# A nanobody interface with a putative rhamnosyl transferase

The target is a putative rhamnosyl transferase from Roseobacteraceae, possibly a single domain of the protein. Its site consists of helices and neighboring strands and loops, where aromatic side chains lie among many charged ones.

Target sequence: MLTIYQTRYSFFHPSPGWRSSASKEKDALFDAGRLERRAYFFEKVTLQSLADQTDEDFILNVLASEDMPKPFANRLTEACKDILGDRAHIIFGASEAPPRVHFRSYRWEHHSSEKWCAQVVLDDDDAVSMDFNEKLKAEAKSVESLRSRGEKFGCISFANGLTALFRDETLELHRLNKPAINLGLAIVAPSKSRYNLFNISHNNVPRDRPTRVIYSQTPYYIRSLHDDNDSRGRYQEDAVSPDSMMKYFPFLKHIVTEWKVLEVPKNK

Starting nanobody (VHH): QLQLVESGGGLVQAGGSMRLSCAASRNVGLAYVGWHRQAPGKQRELVAKIVAGRTSYADSVKGRFTISRDNTKNTVYLQMNSLKVEDTAVYYCAASLASSDEPYWGQGTQVTVSS

Structure prediction before any mutation:
């Protein structure tokens, strides 16, 4: 079973009905300050979480814009090579094709030698637990039994995870339980399948398909928030210490040296 | 391995300005960059840093010092204005790669502020 992680990284694809504002949208996406923030979280959170996997047998495909400013394209290439080596592949894609086309074409050309694969959505600032890939492969065996029922693919979702709130110079962690969250959502299908999840919000296909939701005592992902959009009011009740989570997310030991960890009231 | 080379230090009169440079030996994005200093008889202290595109400064230098970097040259700068005798120290560049547990350090450059 091949696992393929698929990450969009500052990829520009214009809105339908291409308007005079498209140049402003691209300029905003490629703002140097923004690209520096994305690079930090991609390198320190997302790539490190994949480097920490107990099952190291996976592929990461990163989709970036072909016209990304060269210093940042070079940084992306070097970070992927330094952290994941040959497991990471970068697609510098043309803006005219949507993400689903770029990821599918690359998978068909480069990653179709195995009969079955699991395609995983992972944002460029999110993380997975050190045992995520191992657990995903184990659960994917149960999805293979659906072939006798005529199903073309199955979906796997991990409900339990964390939210990491990066605000100013501080870090907070909070528990999150969200069945069918798009983070780490996986499709188990033949490697030559035409299907992928990159237009889920436009297509509702995962809502119409059987999904195996994994409920666990341990967290399997971290959703990062690092913009000033953290007004959701439930974090105090579900707060956890980063120290208590390092056994699931070893990369946190590096993060806490760069961010002030806020005190967490002791809870059971 | 990352190597860091500081330059731009020297002698300056109080109230003057000076810019320090730190050149990295590799064409990699610097996930963490910082300037530290060590005055005679004191412990090394953080002066300025960039983390996730955000700058922060020690209270003693706020408003006088500016950290920046040029991603096209793999170079980090510390612009020091309104220098004081108390700013006299050896200044060290620190940077980390995303795959590194601890920062790399330059050998330091001396800054001497005379009254």
């Amino acid at each position: 079973m091949l696992t393929i992680y698929q990450t969009r990284y500052s990829f520009f694809h214009p809105s339908p009905g291409w308007r005079s504002s498209a140049s402003k949208e691209k300029d905003a996406l490629f703002d140097a300050g923004r690209l520096e923030r994305r690079a930090y979280f991609f390198e320190k959170v997302t790539l490190q979480s994949l480097a920490d996997q107990t099952d190291e047998d996976f592929i990461l495909n990163v989709l970036a814009s072909e016209d990304m400013p060269k210093p940042f394209a070079n940084r992306l290439t070097e970070a992927c090579k330094d952290i994941l080596g040959d497991r990471a592949h970068i697609i510098f894609g043309a803006s005219e094709a949507p993400p689903r086309v770029h990821f599918r074409s690359y998978r068909w050309e480069h990653h179709s030698s195995e009969k079955w694969c699991a395609q995983v959505v992972l944002d460029d600032d999110d993380a997975v637990s050190m045992d995520f890939n191992e657990k995903l492969k184990a659960e994917a065996k149960s999805v293979e039994s659906l072939r006798s029922r005529g199903e073309k693919f199955g979906c796997i979702s991990f409900a339990n995870g964390l939210t990491a709130l990066f605000r100013d110079e501080t870090l907070e962690l909070h528990r999150l339980n969200k069945p069918a969250i798009n983070l780490g959502l996986a499709i188990v299908a033949p490697s030559k399948s035409r299907y992928n999840l990159f237009n889920i919000s436009h297509n509702n296909v995962p809502r119409d398909r059987p999904t195996r939701v994994i409920y666990s005592q341990t967290p399997y992902y971290i959703r990062s928030l690092h913009d000033d959009n953290d007004s959701r009011g439930r974090y105090q009740e579900d707060a956890v210490s980063p120290d208590s989570m390092m056994k699931y997310f070893p990369f946190l030991k590096h993060i806490v040296t760069e961010w002030k960890v806020l005190e967490v009231p002791k809870n059971k | 391995q990352l190597q860091l080379v500081e330059s731009g230090g020297g002698l300056v009169q109080a109230g003057g300005s000076m810019r320090l440079s730190c050149a990295a030996s590799r064409n990699v994005g610097l996930a963490y960059v910082g300037w530290h200093r060590q005055a005679p008889g004191k412990q090394r202290e953080l002066v300025a840093k960039i983390v996730a595109g955000r700058t922060s400064y020690a209270d003693s230098v706020k408003g006088r010092f500016t950290i920046s970097r040029d991603n096209t040259k793999n170079t980090v700068y510390l612009q020091m204005n309104s220098l004081k005798v108390e700013d006299t120290a050896v200044y060290y560049c620190a940077a980390s790669l995303a795959s590194s547990d601890e920062p790399y350090w330059g050998q330091g450059t001396q800054v001497t502020v005379s009254s």

Numbering runs sequentially along each chain and follows no antibody scheme. All structures and binding effects here are computed, not measured. Each variant carries one binder mutation, made on the best design so far and compared with it.

## The CDR1 and CDR2 loops

A52→V enlarges a CDR2 alanine that rests against target Y40, F41 and W259. The mutation is predicted to disfavor binding. The variant has no reliable pose, but a plausible reading is that these aromatic rings leave room for a methyl group and little more.

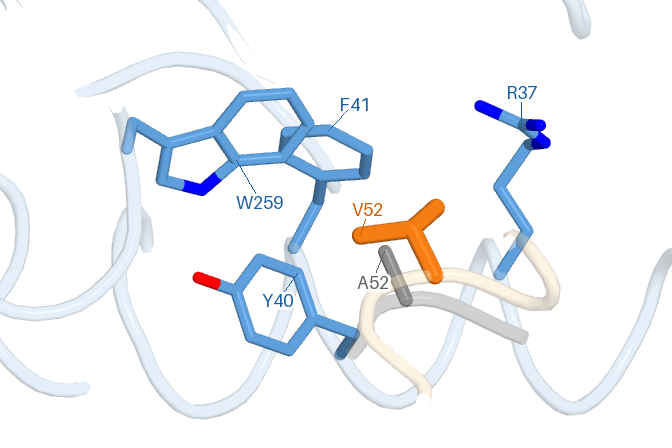
A52→V beside target Y40, F41 and W259, with the old side chain gray, the new one orange and target residues blue. Dashes in these pictures mark polar contacts in a single prediction; only those that persist from model to model count as bonds in the text.

L30→D puts a carboxylate in CDR1, where leucine only grazes target R75. Modeling suggests that the binder loses affinity. No dependable pose emerges, so the cause is uncertain, although the nearby target E36 and E43 could repel an aspartate.

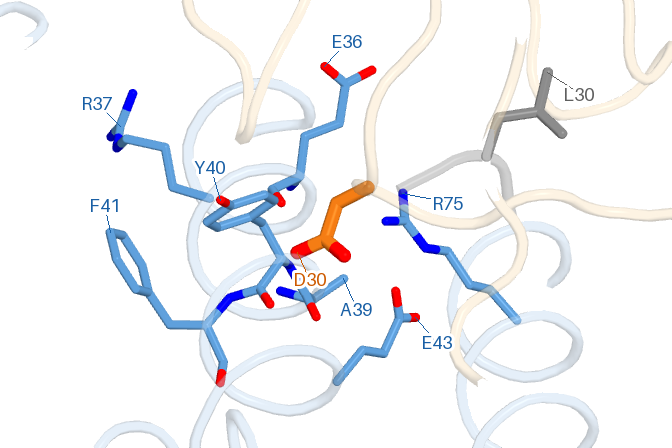
L30→D, superimposed on the earlier pose, near target E36, Y40, E43 and R75.

A52→N offers a polar amide to target Y40, F41 and W259 in place of the alanine methyl. The predicted result is a loss in affinity. The binder cannot be placed with confidence. Asparagine may be too large, and burying its amide would also cost hydrogen bonds to water.

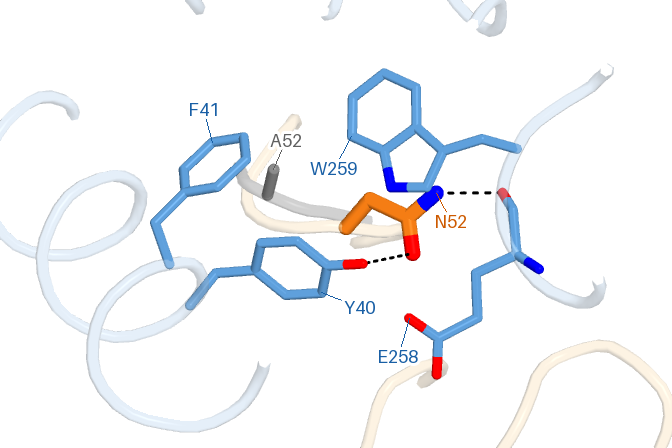
A52→N with target Y40, F41, E258 and W259.

S56→F replaces a CDR2 serine that lies just within reach of target E169. The mutation is predicted to favor binding and is carried forward. The ring lies against target D168 and E169, and the backbone of binder L30 gains a hydrogen bond to target R75. Even acidic residues have nonpolar carbon atoms, which phenylalanine probably covers better than serine.

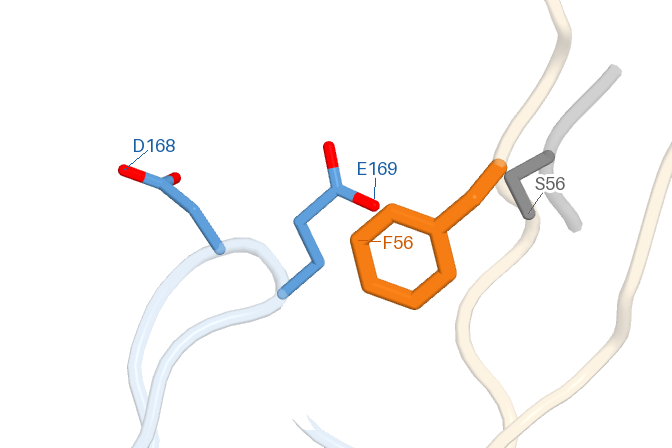
S56→F with target D168 and E169.

In the neighboring CDR3 loop, L97→W substitutes an indole for a leucine that brushes target K44. Modeling suggests a large loss of affinity. There is no trustworthy pose to inspect, but the ring may be too bulky for the loop to settle against the target.

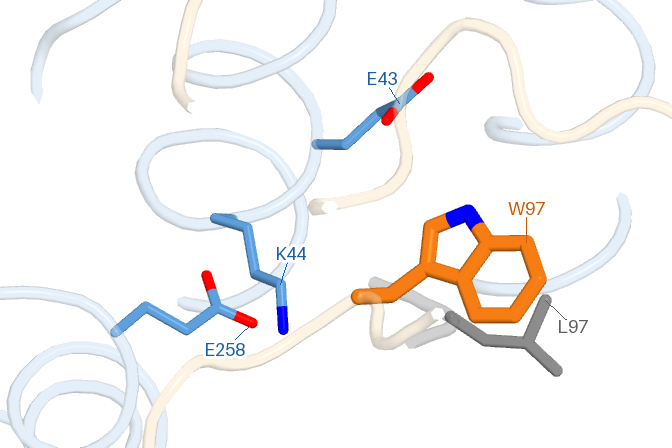
L97→W, superimposed on the earlier pose, near target E43, K44 and E258.

G29→F adds a side chain to CDR1 where glycine makes only marginal contact with target E43 and R75. The prediction is a large gain in affinity, and the mutation is kept. F29 presses against target R75, and binder S96 gains a hydrogen bond to target K44.

Elsewhere, the binder gives up the R26 salt bridge to target D82, the L30 hydrogen bond to target R75 and the A31 contact with target Y40. Its R54 also approaches the like-charged target R37. Aromatic rings pair well with arginine, which may outweigh these costs, though the wider rearrangement could contribute.

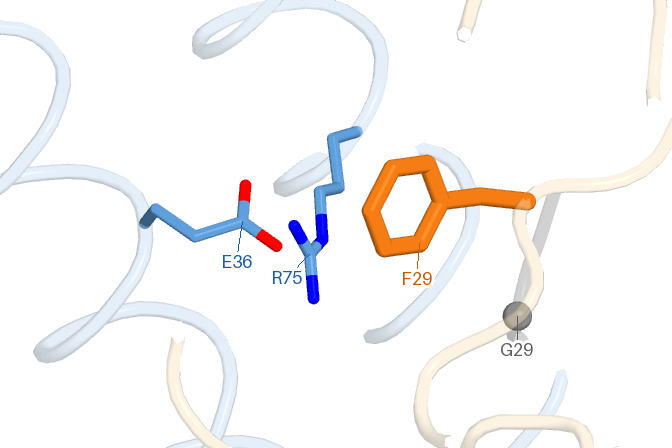
G29→F near target E36 and R75, with the earlier binder superimposed on the new pose.

## CDR3 along the helices

D101→L removes a CDR3 negative charge that scarcely reaches target H254. The mutation is predicted to favor binding and joins the best design so far. L101 leans on H254 and hydrogen-bonds to it through the backbone. The benefit could come from these contacts or from removal of the charge.

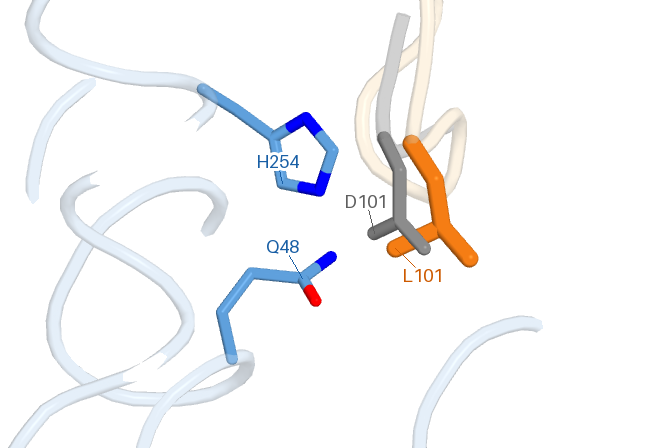
D101→L with target Q48 and H254.

S96→W replaces a serine that hydrogen-bonds to target K44 and E258. Modeling suggests that affinity falls sharply. No convincing pose results. Tryptophan probably breaks these polar links and crowds a space suited to a hydroxyl.

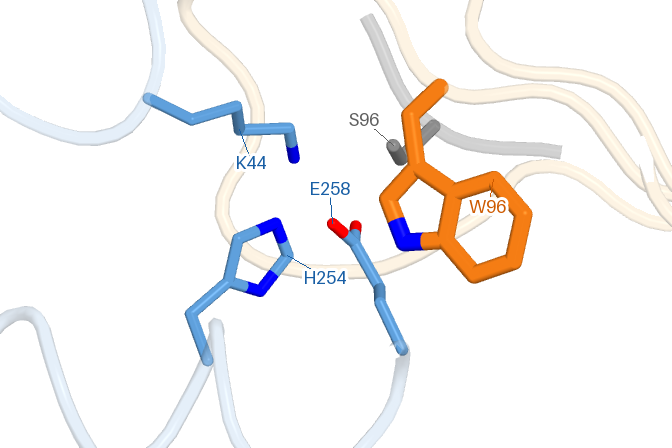
S96→W with target K44, H254 and E258.

S99→Y enlarges a serine that sits against target I83. The expected result is a large loss in affinity. Tyrosine keeps that contact and also reaches target D82, so the contacts do not explain the loss. Touching more of the target does not by itself improve a design.

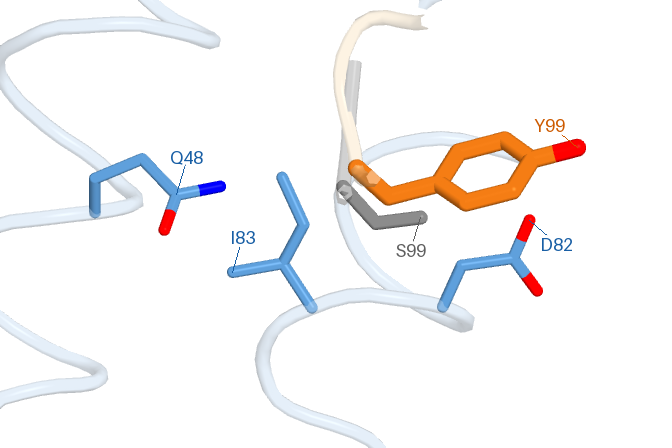
S99→Y with target Q48, D82 and I83.

A98→Y alters an alanine that rests on target E43 and makes a backbone hydrogen bond to target Q48. The mutation is predicted to disfavor binding strongly. The variant's placement is uncertain, but a backbone held this close to the target probably leaves no room for a phenol ring.

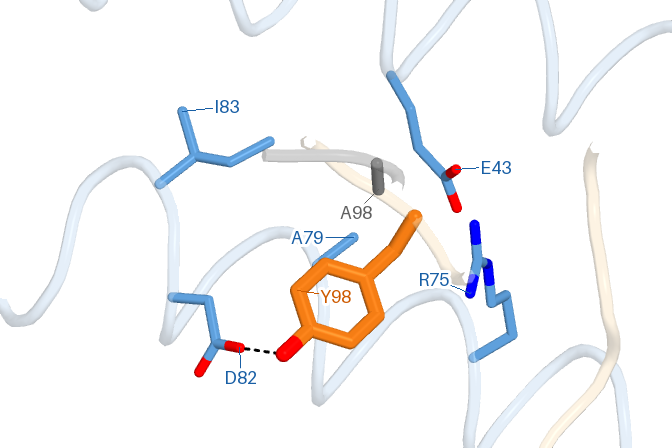
A98→Y with target E43, R75, A79, D82 and I83.

## The aromatic patch under CDR2

A52→L puts a longer hydrophobic side chain where alanine meets target Y40, F41 and W259. Modeling suggests a steep drop in affinity. As with valine and asparagine, no reliable pose is found. Polar and nonpolar replacements both fare worse than alanine, which points to size as the shared problem.

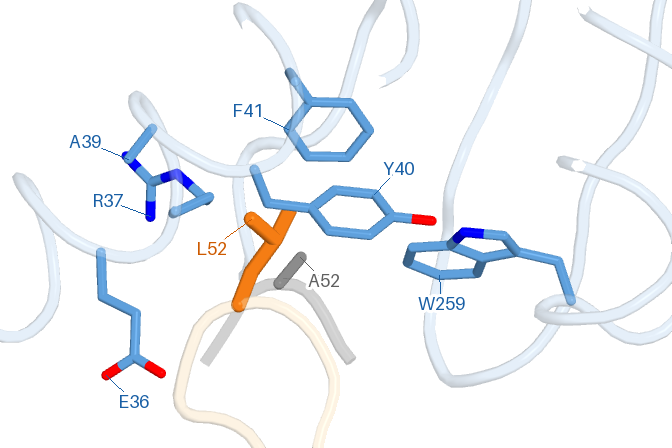
A52→L, superimposed on the earlier pose, near target Y40, F41 and W259.

## CDR3 beside target K44 and H254

L97→T shortens a residue whose backbone now hydrogen-bonds to target K44. The prediction is a gain in affinity, and threonine is carried forward. The bond to K44 persists, binder E102 gains a backbone hydrogen bond to target H254, and binder P103 meets target T257. Binder L101 no longer leans on H254. Taken with the tryptophan variant, this suggests that a compact residue at 97 lets the loop seat better.

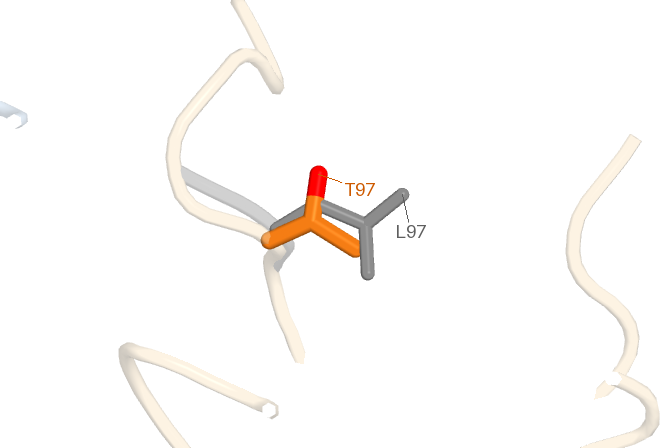
L97→T, with no target residue near enough to be drawn.

P103→L exchanges a proline lying against target H254 and T257 for a more flexible residue. The mutation has a roughly neutral predicted influence on binding, and proline stays. Leucine keeps these contacts and extends to target E258, but binder L101 loses its backbone hydrogen bond to H254. The changes may offset each other.

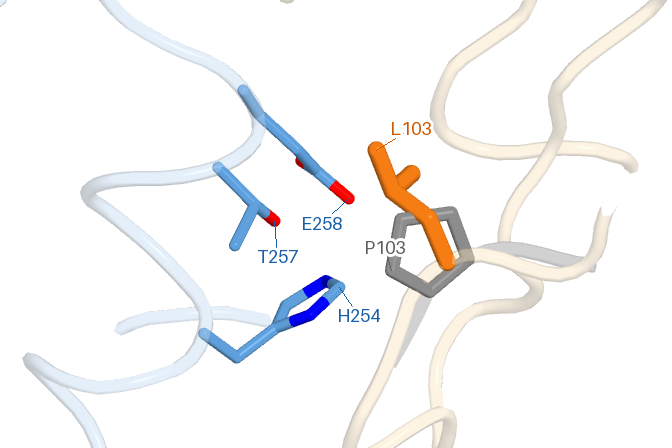
P103→L with target H254, T257 and E258.

S100→Q lengthens a serine that only skims target K44, Q48 and H254. Modeling suggests that the binder loses affinity. Glutamine finds no lasting partner, and the backbone hydrogen bonds from binder T97 to target K44 and from binder L101 and E102 to target H254 disappear. Binder S99 now touches target D82, and binder L101 touches target K44 and Q48, but this packing apparently does not compensate.

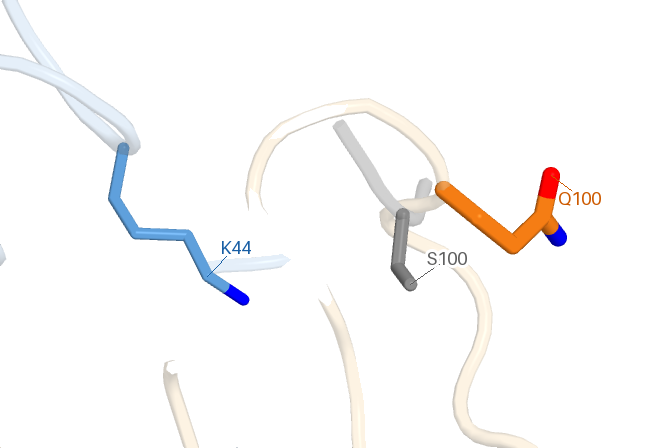
S100→Q with target K44.

S100→K places a positive charge at the same lightly engaged serine. The expected result is a loss in affinity. Lysine also lacks a stable target contact, and the loop trades the same hydrogen bonds for the same packing. Because neutral and charged side chains act alike, length or loop shape is a likelier cause than charge.

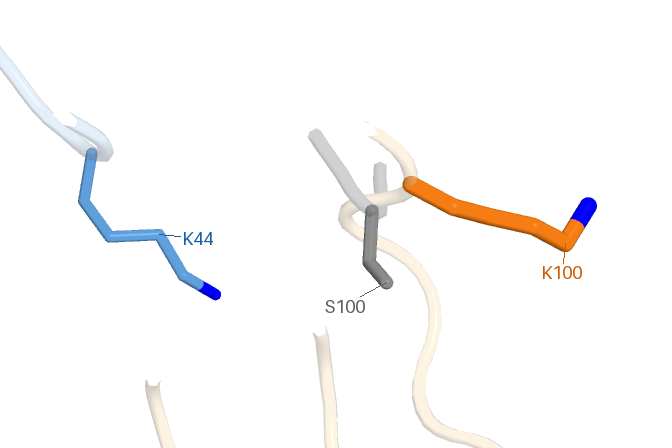
S100→K with target K44.

L101→S trims a leucine whose backbone hydrogen-bonds to target H254. The mutation is predicted to have little influence on binding, and leucine is retained. Serine preserves the hydrogen bond. The earlier gain at this position therefore probably owes more to removing aspartate and forming this bond than to leucine's hydrophobic bulk.

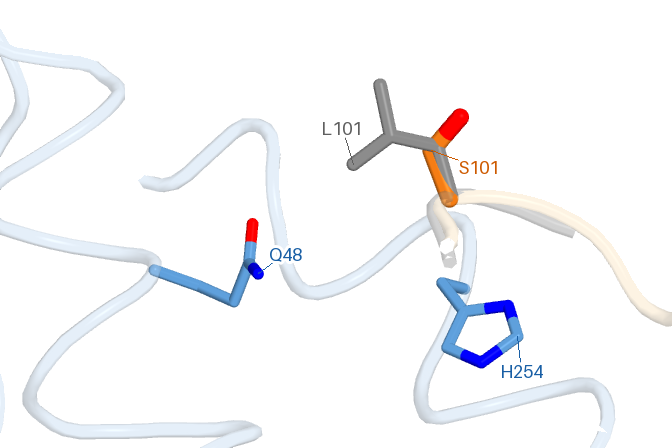
L101→S with target Q48 and H254.

## The whole interface

The best design overall carries G29→F/S56→F/L97→T/D101→L. It ranks far above the start in predicted binding, and its interface is modeled with confidence.

Final nanobody: QLQLVESGGGLVQAGGSMRLSCAASRNVFLAYVGWHRQAPGKQRELVAKIVAGRTFYADSVKGRFTISRDNTKNTVYLQMNSLKVEDTAVYYCAASTASSLEPYWGQGTQVTVSS

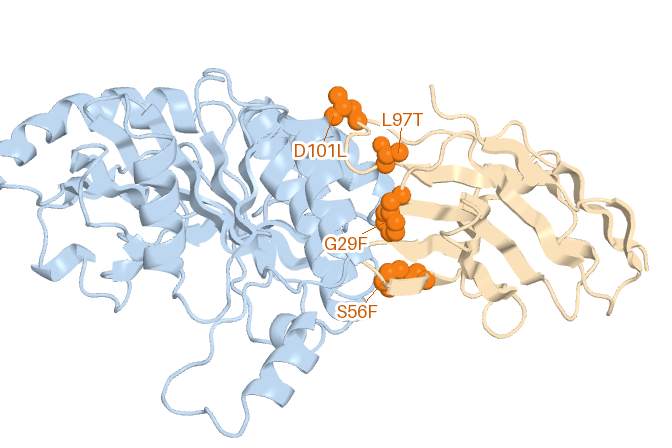
The final complex, with the target pale blue, the binder pale orange and the side chains that differ from the start as orange spheres.

The predictions favor aromatic rings at binder positions 29 and 56, where F29 covers target R75 and F56 covers target D168 and E169. They also favor alanine at 52, which joins binder V51 on the target's aromatic patch. Salt bridges from binder R54 to target D228 and from framework R69 to target E36 support the modeled interface, as do contacts from binder Y32 and K49 to target E258, although no variant tests these residues.

In CDR3, the predictions favor small side chains at S96, T97, A98, S99 and S100, and an uncharged residue at 101, where leucine and serine serve about equally. Position 103 accepts proline or leucine. This loop appears to depend on hydrogen bonds to target K44, Q48, H254 and E258, many of them made by its backbone. The changes to avoid are added bulk at binder positions 52 and 96 through 100, and aspartate at 30 or 101.